# Mutating a minibinder against a DUF4325 domain-containing protein

The target is a DUF4325 domain-containing protein from a Chloroflexota bacterium.

Target sequence: MDIALQAEPLYKDGSRSAGAQFAARLMAYLSESPDNRVVIDFSGVRTLGTGFADEAFGRLFLRLGAATFLSQLTFSNATRTVAASIDRAITMRVDSGASPEQFNNKVDS

Starting binder sequence: MSEEQREGIELAMESARRRGMSEEEAEEVRDEFFEEVKGDEDLSSSPNGWDFYLKLTLLLIARLNA

Here is the predicted structure of the unmutated complex.
Amino acid sequence: MDIALQAEPLYKDGSRSAGAQFAARLMAYLSESPDNRVVIDFSGVRTLGTGFADEAFGRLFLRLGAATFLSQLTFSNATRTVAASIDRAITMRVDSGASPEQFNNKVDS
Amino acid sequence: MSEEQREGIELAMESARRRGMSEEEAEEVRDEFFEEVKGDEDLSSSPNGWDFYLKLTLLLIARLNA
Repeated sequence: MDIALQAEPLYKDGSRSAGAQFAARLMAYLSESPDNRVVIDFSGVRTLGTGFADEAFGRLFLRLGAATFLSQLTFSNATRTVAASIDRAITMRVDSGASPEQFNNKVDS
Repeated sequence: MSEEQREGIELAMESARRRGMSEEEAEEVRDEFFEEVKGDEDLSSSPNGWDFYLKLTLLLIARLNA
């Protein structure tokens, strides 16, 4: 399954809630089978909102588990800024050990 | 492999060392990453070194927290 993120309605929304909904859809699909793969194409995406990135990728990494996330989800055409946003979102979740529900220190809780 | 891809890998490896990962363990992850890239035409054909940085960094983080 290929996702052009720039065209994705939840990305266009860009809110934390939209990020959570995006993560929920990925979680459902990726958890159904180890053969399910998603490629997220960041062409045309210049930035990710902090809350969106946290919910869409940071929390998703913890909930899916690293093995599933890294084997079944692929990113392409990420800019420096986008890559940094995803790295930060995942790193903050991993370093804090916090549950996804508690992570709101950069955005509202 | 492009210069941007090499830079992305170098930055990811340096980040792993700063997090306390042994060089041997980090190199095992890097070698696994290269095998995955060979089998993934979408990733291997990407002109953007930041895709490489991100993927390798997340693999290294996963190894450290295993």

Everything said here about structures and binding comes from computed predictions rather than measurements.

1. The first variant changes S to K at position 15, in the binder's first helix, and ranks higher than the starting design. The serine has no lasting contact with the target. The longer, positively charged lysine forms a salt bridge with the target's D87 and a hydrogen bond to its T91, while the binder's R19 gives up its own bond to T91. The new charge pair probably accounts for the gain, and this variant becomes the reference.

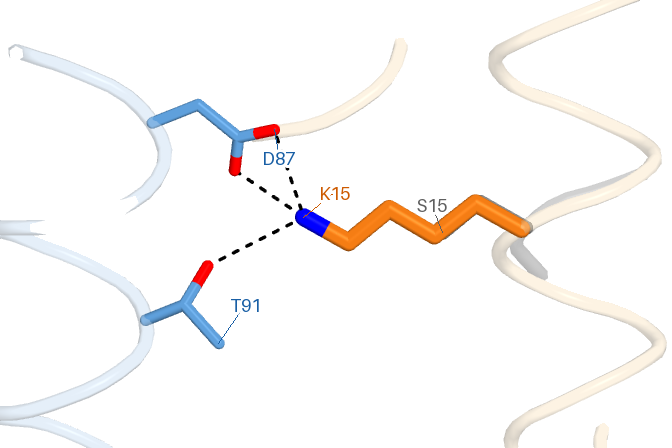
S to K at position 15 beside the target's D87 and T91, with the old side chain in gray, the new one in orange and target residues in blue. Each close-up shows one of several predicted models, with close polar atoms joined by dashes; the description keeps to bonds found in a majority of the models.

2. Mutating L to R at position 54 and K to F at position 55, both in the binder's third helix, gives a far lower rank, with no reliable placement on the target. In the reference, L54 nestles against the target's F75, A83, I86 and D87, and K55 hydrogen-bonds to the backbone of its L70. Arginine would push a charge into a mostly oily patch, and phenylalanine cannot donate that bond. Either could be responsible.

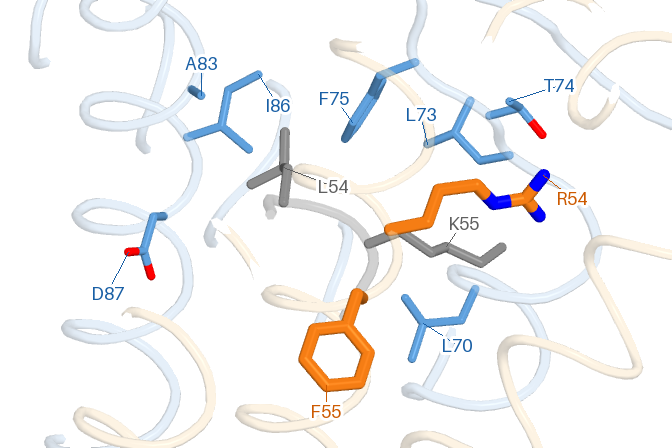
L to R at 54 and K to F at 55, overlaid on the reference pose, with target residues including L70, F75, A83 and I86.

3. This variant combines K to Y at position 15, L to Y at position 59 and A to I at position 62. It scores far below the reference, and its binding mode is uncertain. Tyrosine cannot reproduce the lysine's salt bridge with the target's D87. The other mutations add bulk where the binder's L59 rests on the target's L70 and its A62 grazes the target's A66 and L70. Crowding is possible, but the effects cannot be separated here.

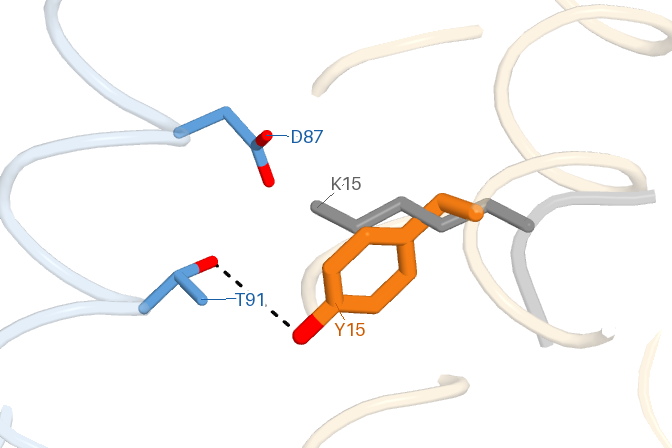
K to Y at 15, with the target's D87 and T91.

4. On its own, L to Y at position 59 is predicted to destabilize the complex. Leucine sits against the target's L70, whereas tyrosine only brushes it, and an added contact between the binder's K15 and the target's T91 does not compensate. The leucine-to-leucine fit seems worth keeping. The drop is smaller than in variant 3, so the other mutations there probably did further harm.

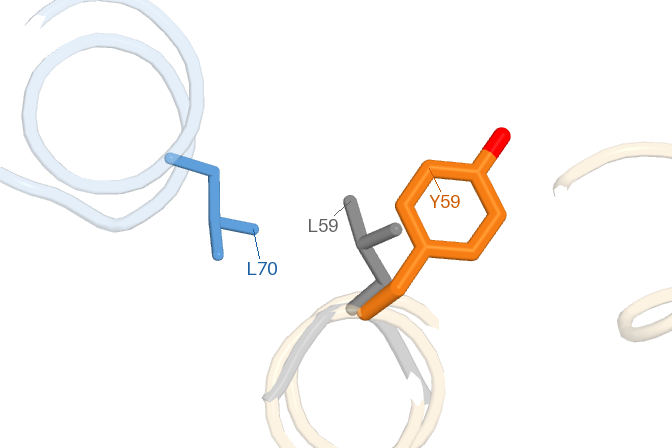
L to Y at 59, next to the target's L70.

5. With N to F at position 48 and I to V at position 61, the design is expected to be a much weaker binder, and no dependable pose emerges. N48, in the loop before the binder's third helix, hydrogen-bonds to the backbone of the target's A78, which a phenylalanine side chain cannot do. Valine also has less reach toward the target's V94 than isoleucine. Both losses are plausible, though neither is isolated.

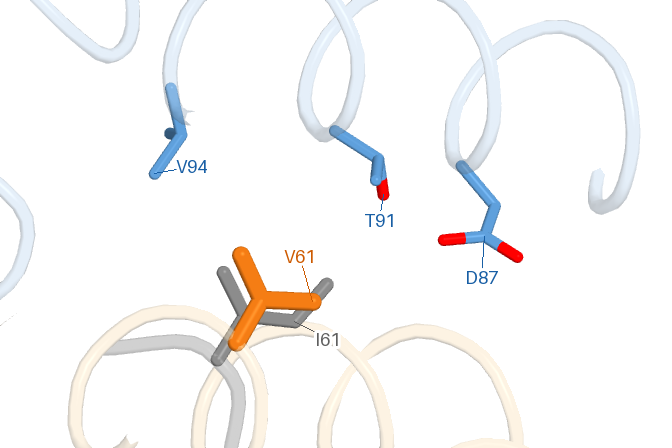
I to V at 61, with the target's D87, T91 and V94.

6. Next come K to E at position 15, E to N at position 36 and K to E at position 55. The variant ranks far lower and cannot be placed with confidence. A glutamate at 15 would likely repel the target's D87, and one at 55 has no side-chain donor for the backbone of the target's L70. The binder's E36, in its second helix, hardly meets L70, so the charge reversals are the likelier culprits.

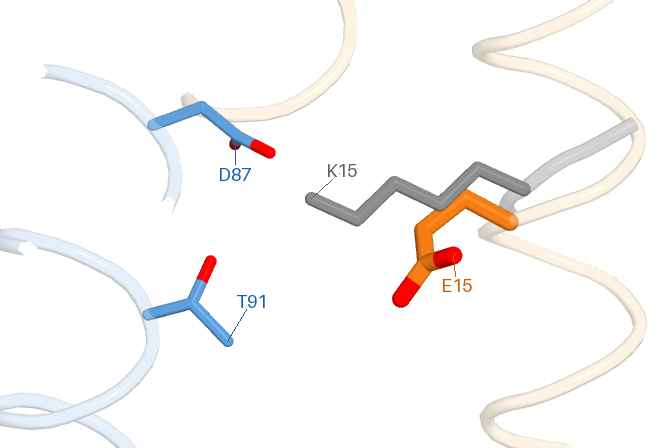
K to E at 15, near the target's D87 and T91.

7. A single mutation, K to P at position 15, scores far below the reference and leaves the pose unresolved. Proline can offer neither the salt bridge to the target's D87 nor the hydrogen bond to its T91. The starting serine lacks these too, yet that design docks, so the helix-breaking tendency of proline probably adds to the damage.

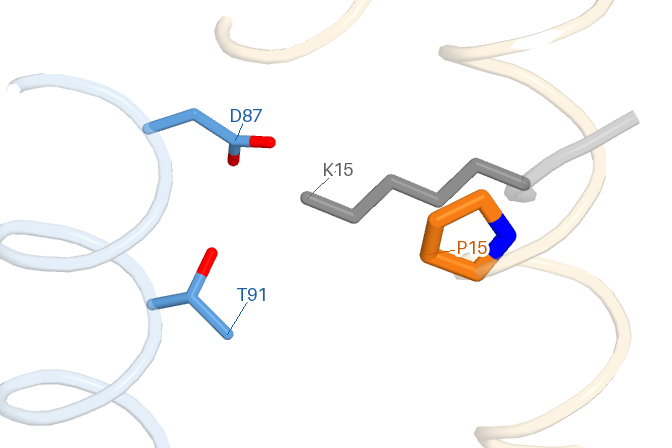
K to P at 15, shown with the target's D87 and T91.

8. Changing Y to P at position 53 leaves the ranking about level. The tyrosine leans on the target's D87 and hydrogen-bonds to it, while proline makes no consistent contact. The pose shifts, and the binder's N48 loses its bond to the target's A78. The contacts do not explain why this costs so little, but Y53 appears dispensable. The reference stays as it is.

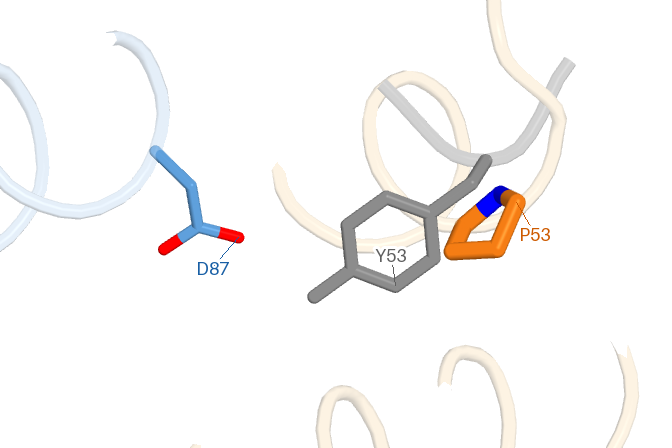
Y to P at 53, beside the target's D87.

9. Y to L at position 53, paired with L to Y at position 54, is predicted to destabilize the complex severely, to the point that no trustworthy pose is found. Since the binder can lose Y53 at little cost, suspicion falls on position 54. A large ring with a hydroxyl may not fit where leucine lies among the target's F75, A83 and I86.

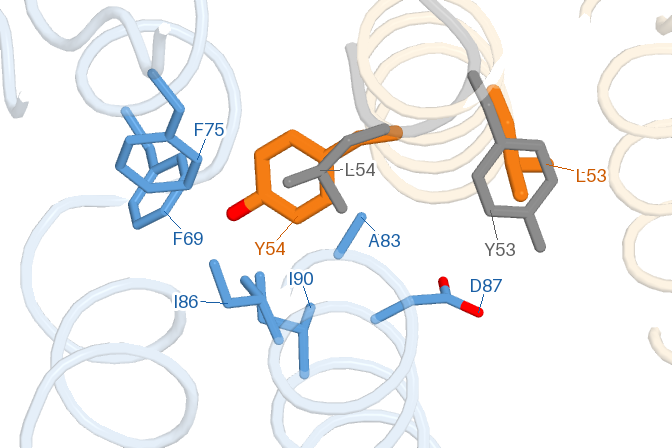
Y to L at 53 and L to Y at 54, with target residues including F75, A83, I86 and D87.

10. The variant with N to Q at position 65 scores about the same as the reference and is not carried forward. Near the end of the binder's last helix, either amide lies against the target's V94. Glutamine is longer by a methylene, but the extra length finds no new partner.

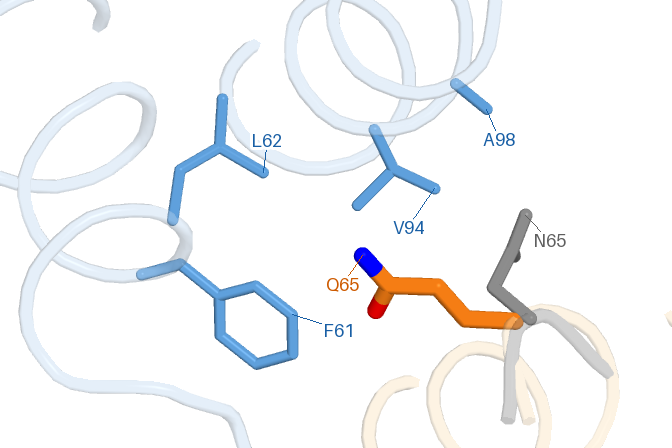
N to Q at 65, with the target's F61, L62, V94 and A98.

11. L to M at position 54 ranks far lower, with no convincing docked arrangement. Methionine is hydrophobic and similar in size to leucine, so oiliness alone seems insufficient here. The site formed by the target's F75, A83, I86 and D87 may need leucine's branched shape. That would also fit the results with arginine and tyrosine.

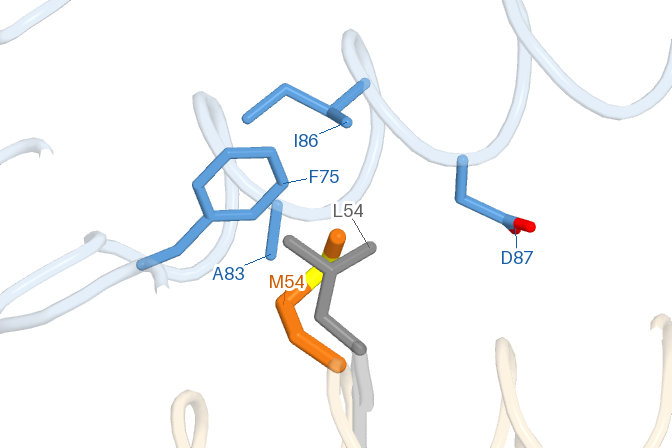
L to M at 54, among the target's F75, A83, I86 and D87.

12. Together, D to Q at position 40 and I to L at position 61 are expected to make a stronger binder. Position 40, in a binder loop, has no stable target contact before or after, and L61 covers the target's V94 as isoleucine does. Elsewhere, the binder's W50 gains contact with the target's A78 and A83. The helix may be seating better, though neither mutation can be credited alone. Both enter the new reference.

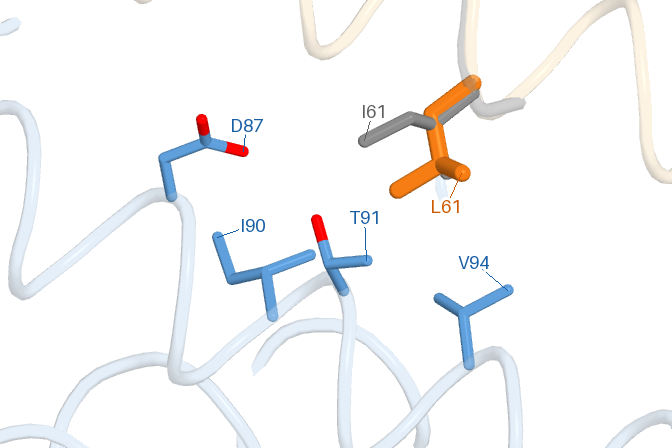
I to L at 61, with the target's D87, I90, T91 and V94.

13. Introducing K to E at position 55 and L to D at position 59 puts the variant far below the reference. K55 both bonds to the backbone of the target's L70 and lies against that residue, whereas glutamate only skims the target's L73, T74 and F75. Aspartate at 59 keeps little of the contact with L70, and the binder's W50 loses the target's A78 and A83. Acidic groups seem poorly suited to an exposed leucine and nearby backbone carbonyls.

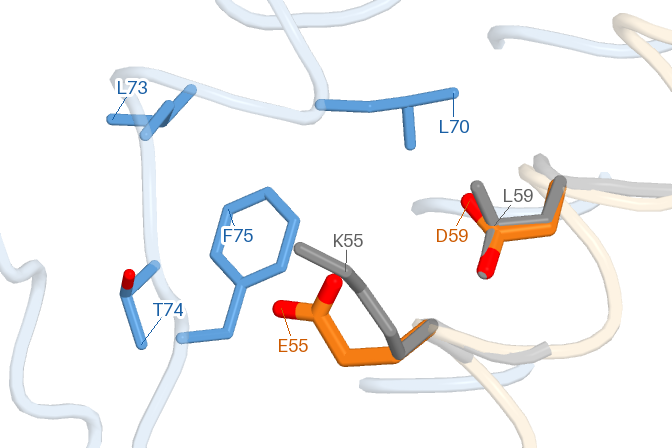
K to E at 55 and L to D at 59, with the target's L70, L73, T74 and F75.

14. This variant carries W to Y at position 50, D to K at position 51 and L to Y at position 59. It is predicted to bind much more weakly, and its pose is unreliable. The binder's W50 spreads across the target's A78, T79, R80 and A83, a surface that tyrosine may cover less well. Its D51 hydrogen-bonds to the backbone of the target's N77 and A78, presumably as an acceptor, a role lysine cannot fill. These changes likely compound the cost already seen for Y59.

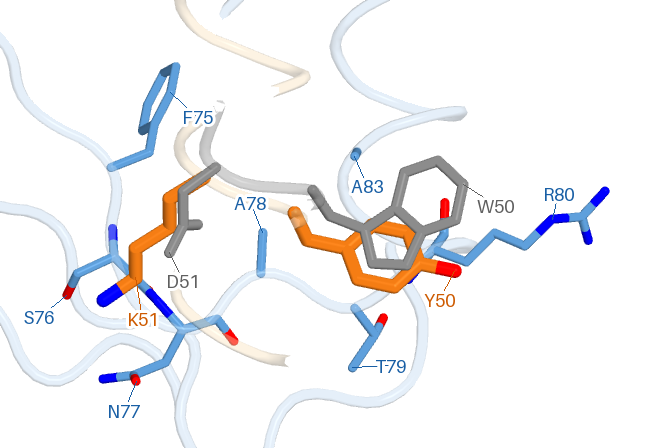
W to Y at 50 and D to K at 51, overlaid on the reference pose, with the target's F75 through R80 and A83.

15. Combining L to I at position 54 with L to Y at position 59 yields a much lower rank. Isoleucine keeps the target's F75 and A83 but loses I86 and D87, and Y59 has no sustained target contact. The binder's N65 also leaves the target's V94. Added contacts from the binder's K15 and L58, to the target's T91 and F69 respectively, do not make up the difference. Shape again seems to matter at 54, although Y59 probably shares the blame.

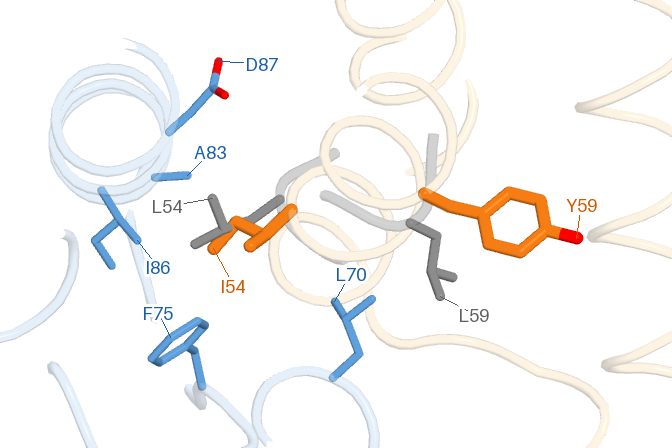
L to I at 54 and L to Y at 59, with the target's L70, F75, A83, I86 and D87.

16. The mutations E to M at position 36, D to A at position 42 and L to I at position 60 together score above the reference. Methionine settles onto the target's L70, where glutamate has no steady hold, while positions 42 and 60 remain off the interface. The binder's Q40 now hydrogen-bonds to the backbone of the target's L70 and S71, and its D51 gains contact with the target's F75. In exchange, the binder's K15 loses its bond to T91, and Y53 no longer leans on D87. Better nonpolar cover for L70 is a plausible but unisolated cause. This variant becomes the reference.

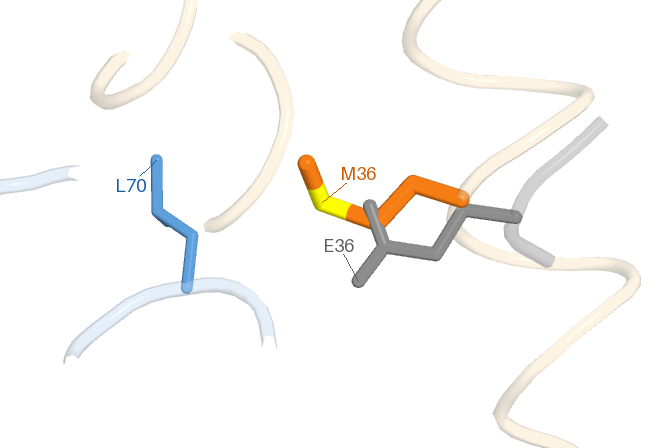
E to M at 36 beside the target's L70, with the earlier binder overlaid on the new pose.

17. A variant with Q to Y at position 40, L to F at position 59 and N to R at position 65 ranks far lower. Y40 touches the target's S71 but loses the glutamine's backbone bonds. F59 still meets the target's L70, and R65 keeps contact with its V94 while adding a bond to that residue's backbone. However, the binder's W50 loses the target's A78 and A83, and its L54 also loses A83. The new bond at the edge seems a poor trade for these contacts.

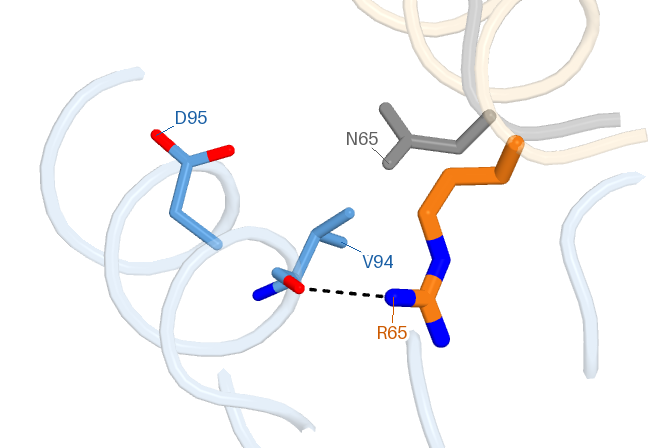
N to R at 65, with the target's V94 and D95.

18. Q to D at position 40, N to P at position 48 and D to I at position 51 are jointly predicted to destabilize the complex greatly, leaving no credible pose. Each original side chain bonds to the target's backbone: Q40 at L70 and S71, N48 at A78, and D51 at N77 and A78. Proline and isoleucine lack polar side chains, and aspartate cannot donate as glutamine does. Earlier designs dock with D40, so the changes at 48 and 51 may matter more.

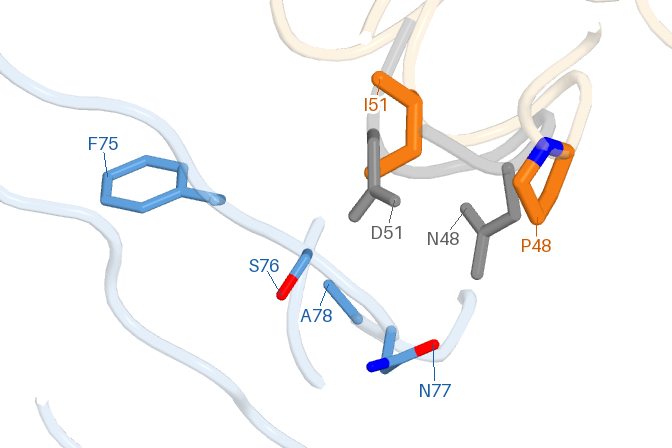
N to P at 48 and D to I at 51, with the target's F75, S76, N77 and A78.

The best design overall is variant 16, which ranks far above the start and has a confidently predicted interface. It carries S to K at 15, E to M at 36, D to Q at 40, D to A at 42, L to I at 60 and I to L at 61.

Final binder sequence: MSEEQREGIELAMEKARRRGMSEEEAEEVRDEFFEMVKGQEALSSSPNGWDFYLKLTLLILARLNA

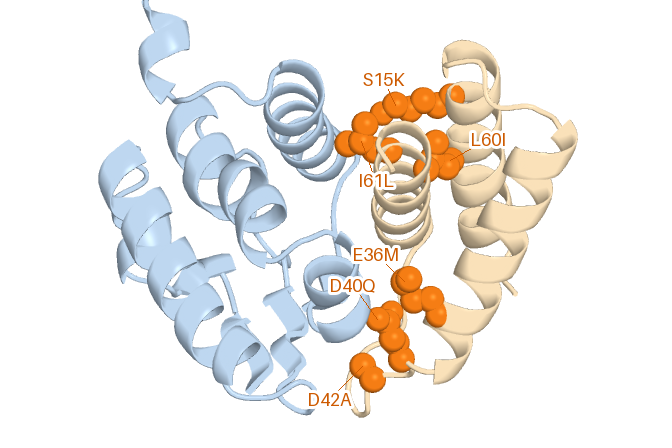
The whole final complex, with the target in pale blue, the binder in pale orange and side chains that differ from the start as orange spheres.

The predictions favor a binder that lays well-fitted nonpolar side chains along this target. Leucine at binder position 54, against the target's F75, A83 and I86, looks especially important, since even methionine ranks far lower. The binder's M36, L58 and L59 cover the target's L70, its L61 meets the target's I90, T91 and V94, and its broad W50 spans the target's A78 to R80 and A83.

Around that core, the models favor a positive charge at binder position 15, facing the target's D87, and the final design also pairs its R19 with the target's D95. The binder's Q40, N48, D51 and K55 supply hydrogen bonds to the target's backbone, though their evidence comes from combined mutations. Binder positions 53 and 65 appear more forgiving. The predictions argue against proline at 15, any of the tested replacements at 54 and tyrosine at 59. Less directly, they also disfavor phenylalanine at 59, acids at 15, 55 or 59, and the loss of the polar side chains at 48 and 51.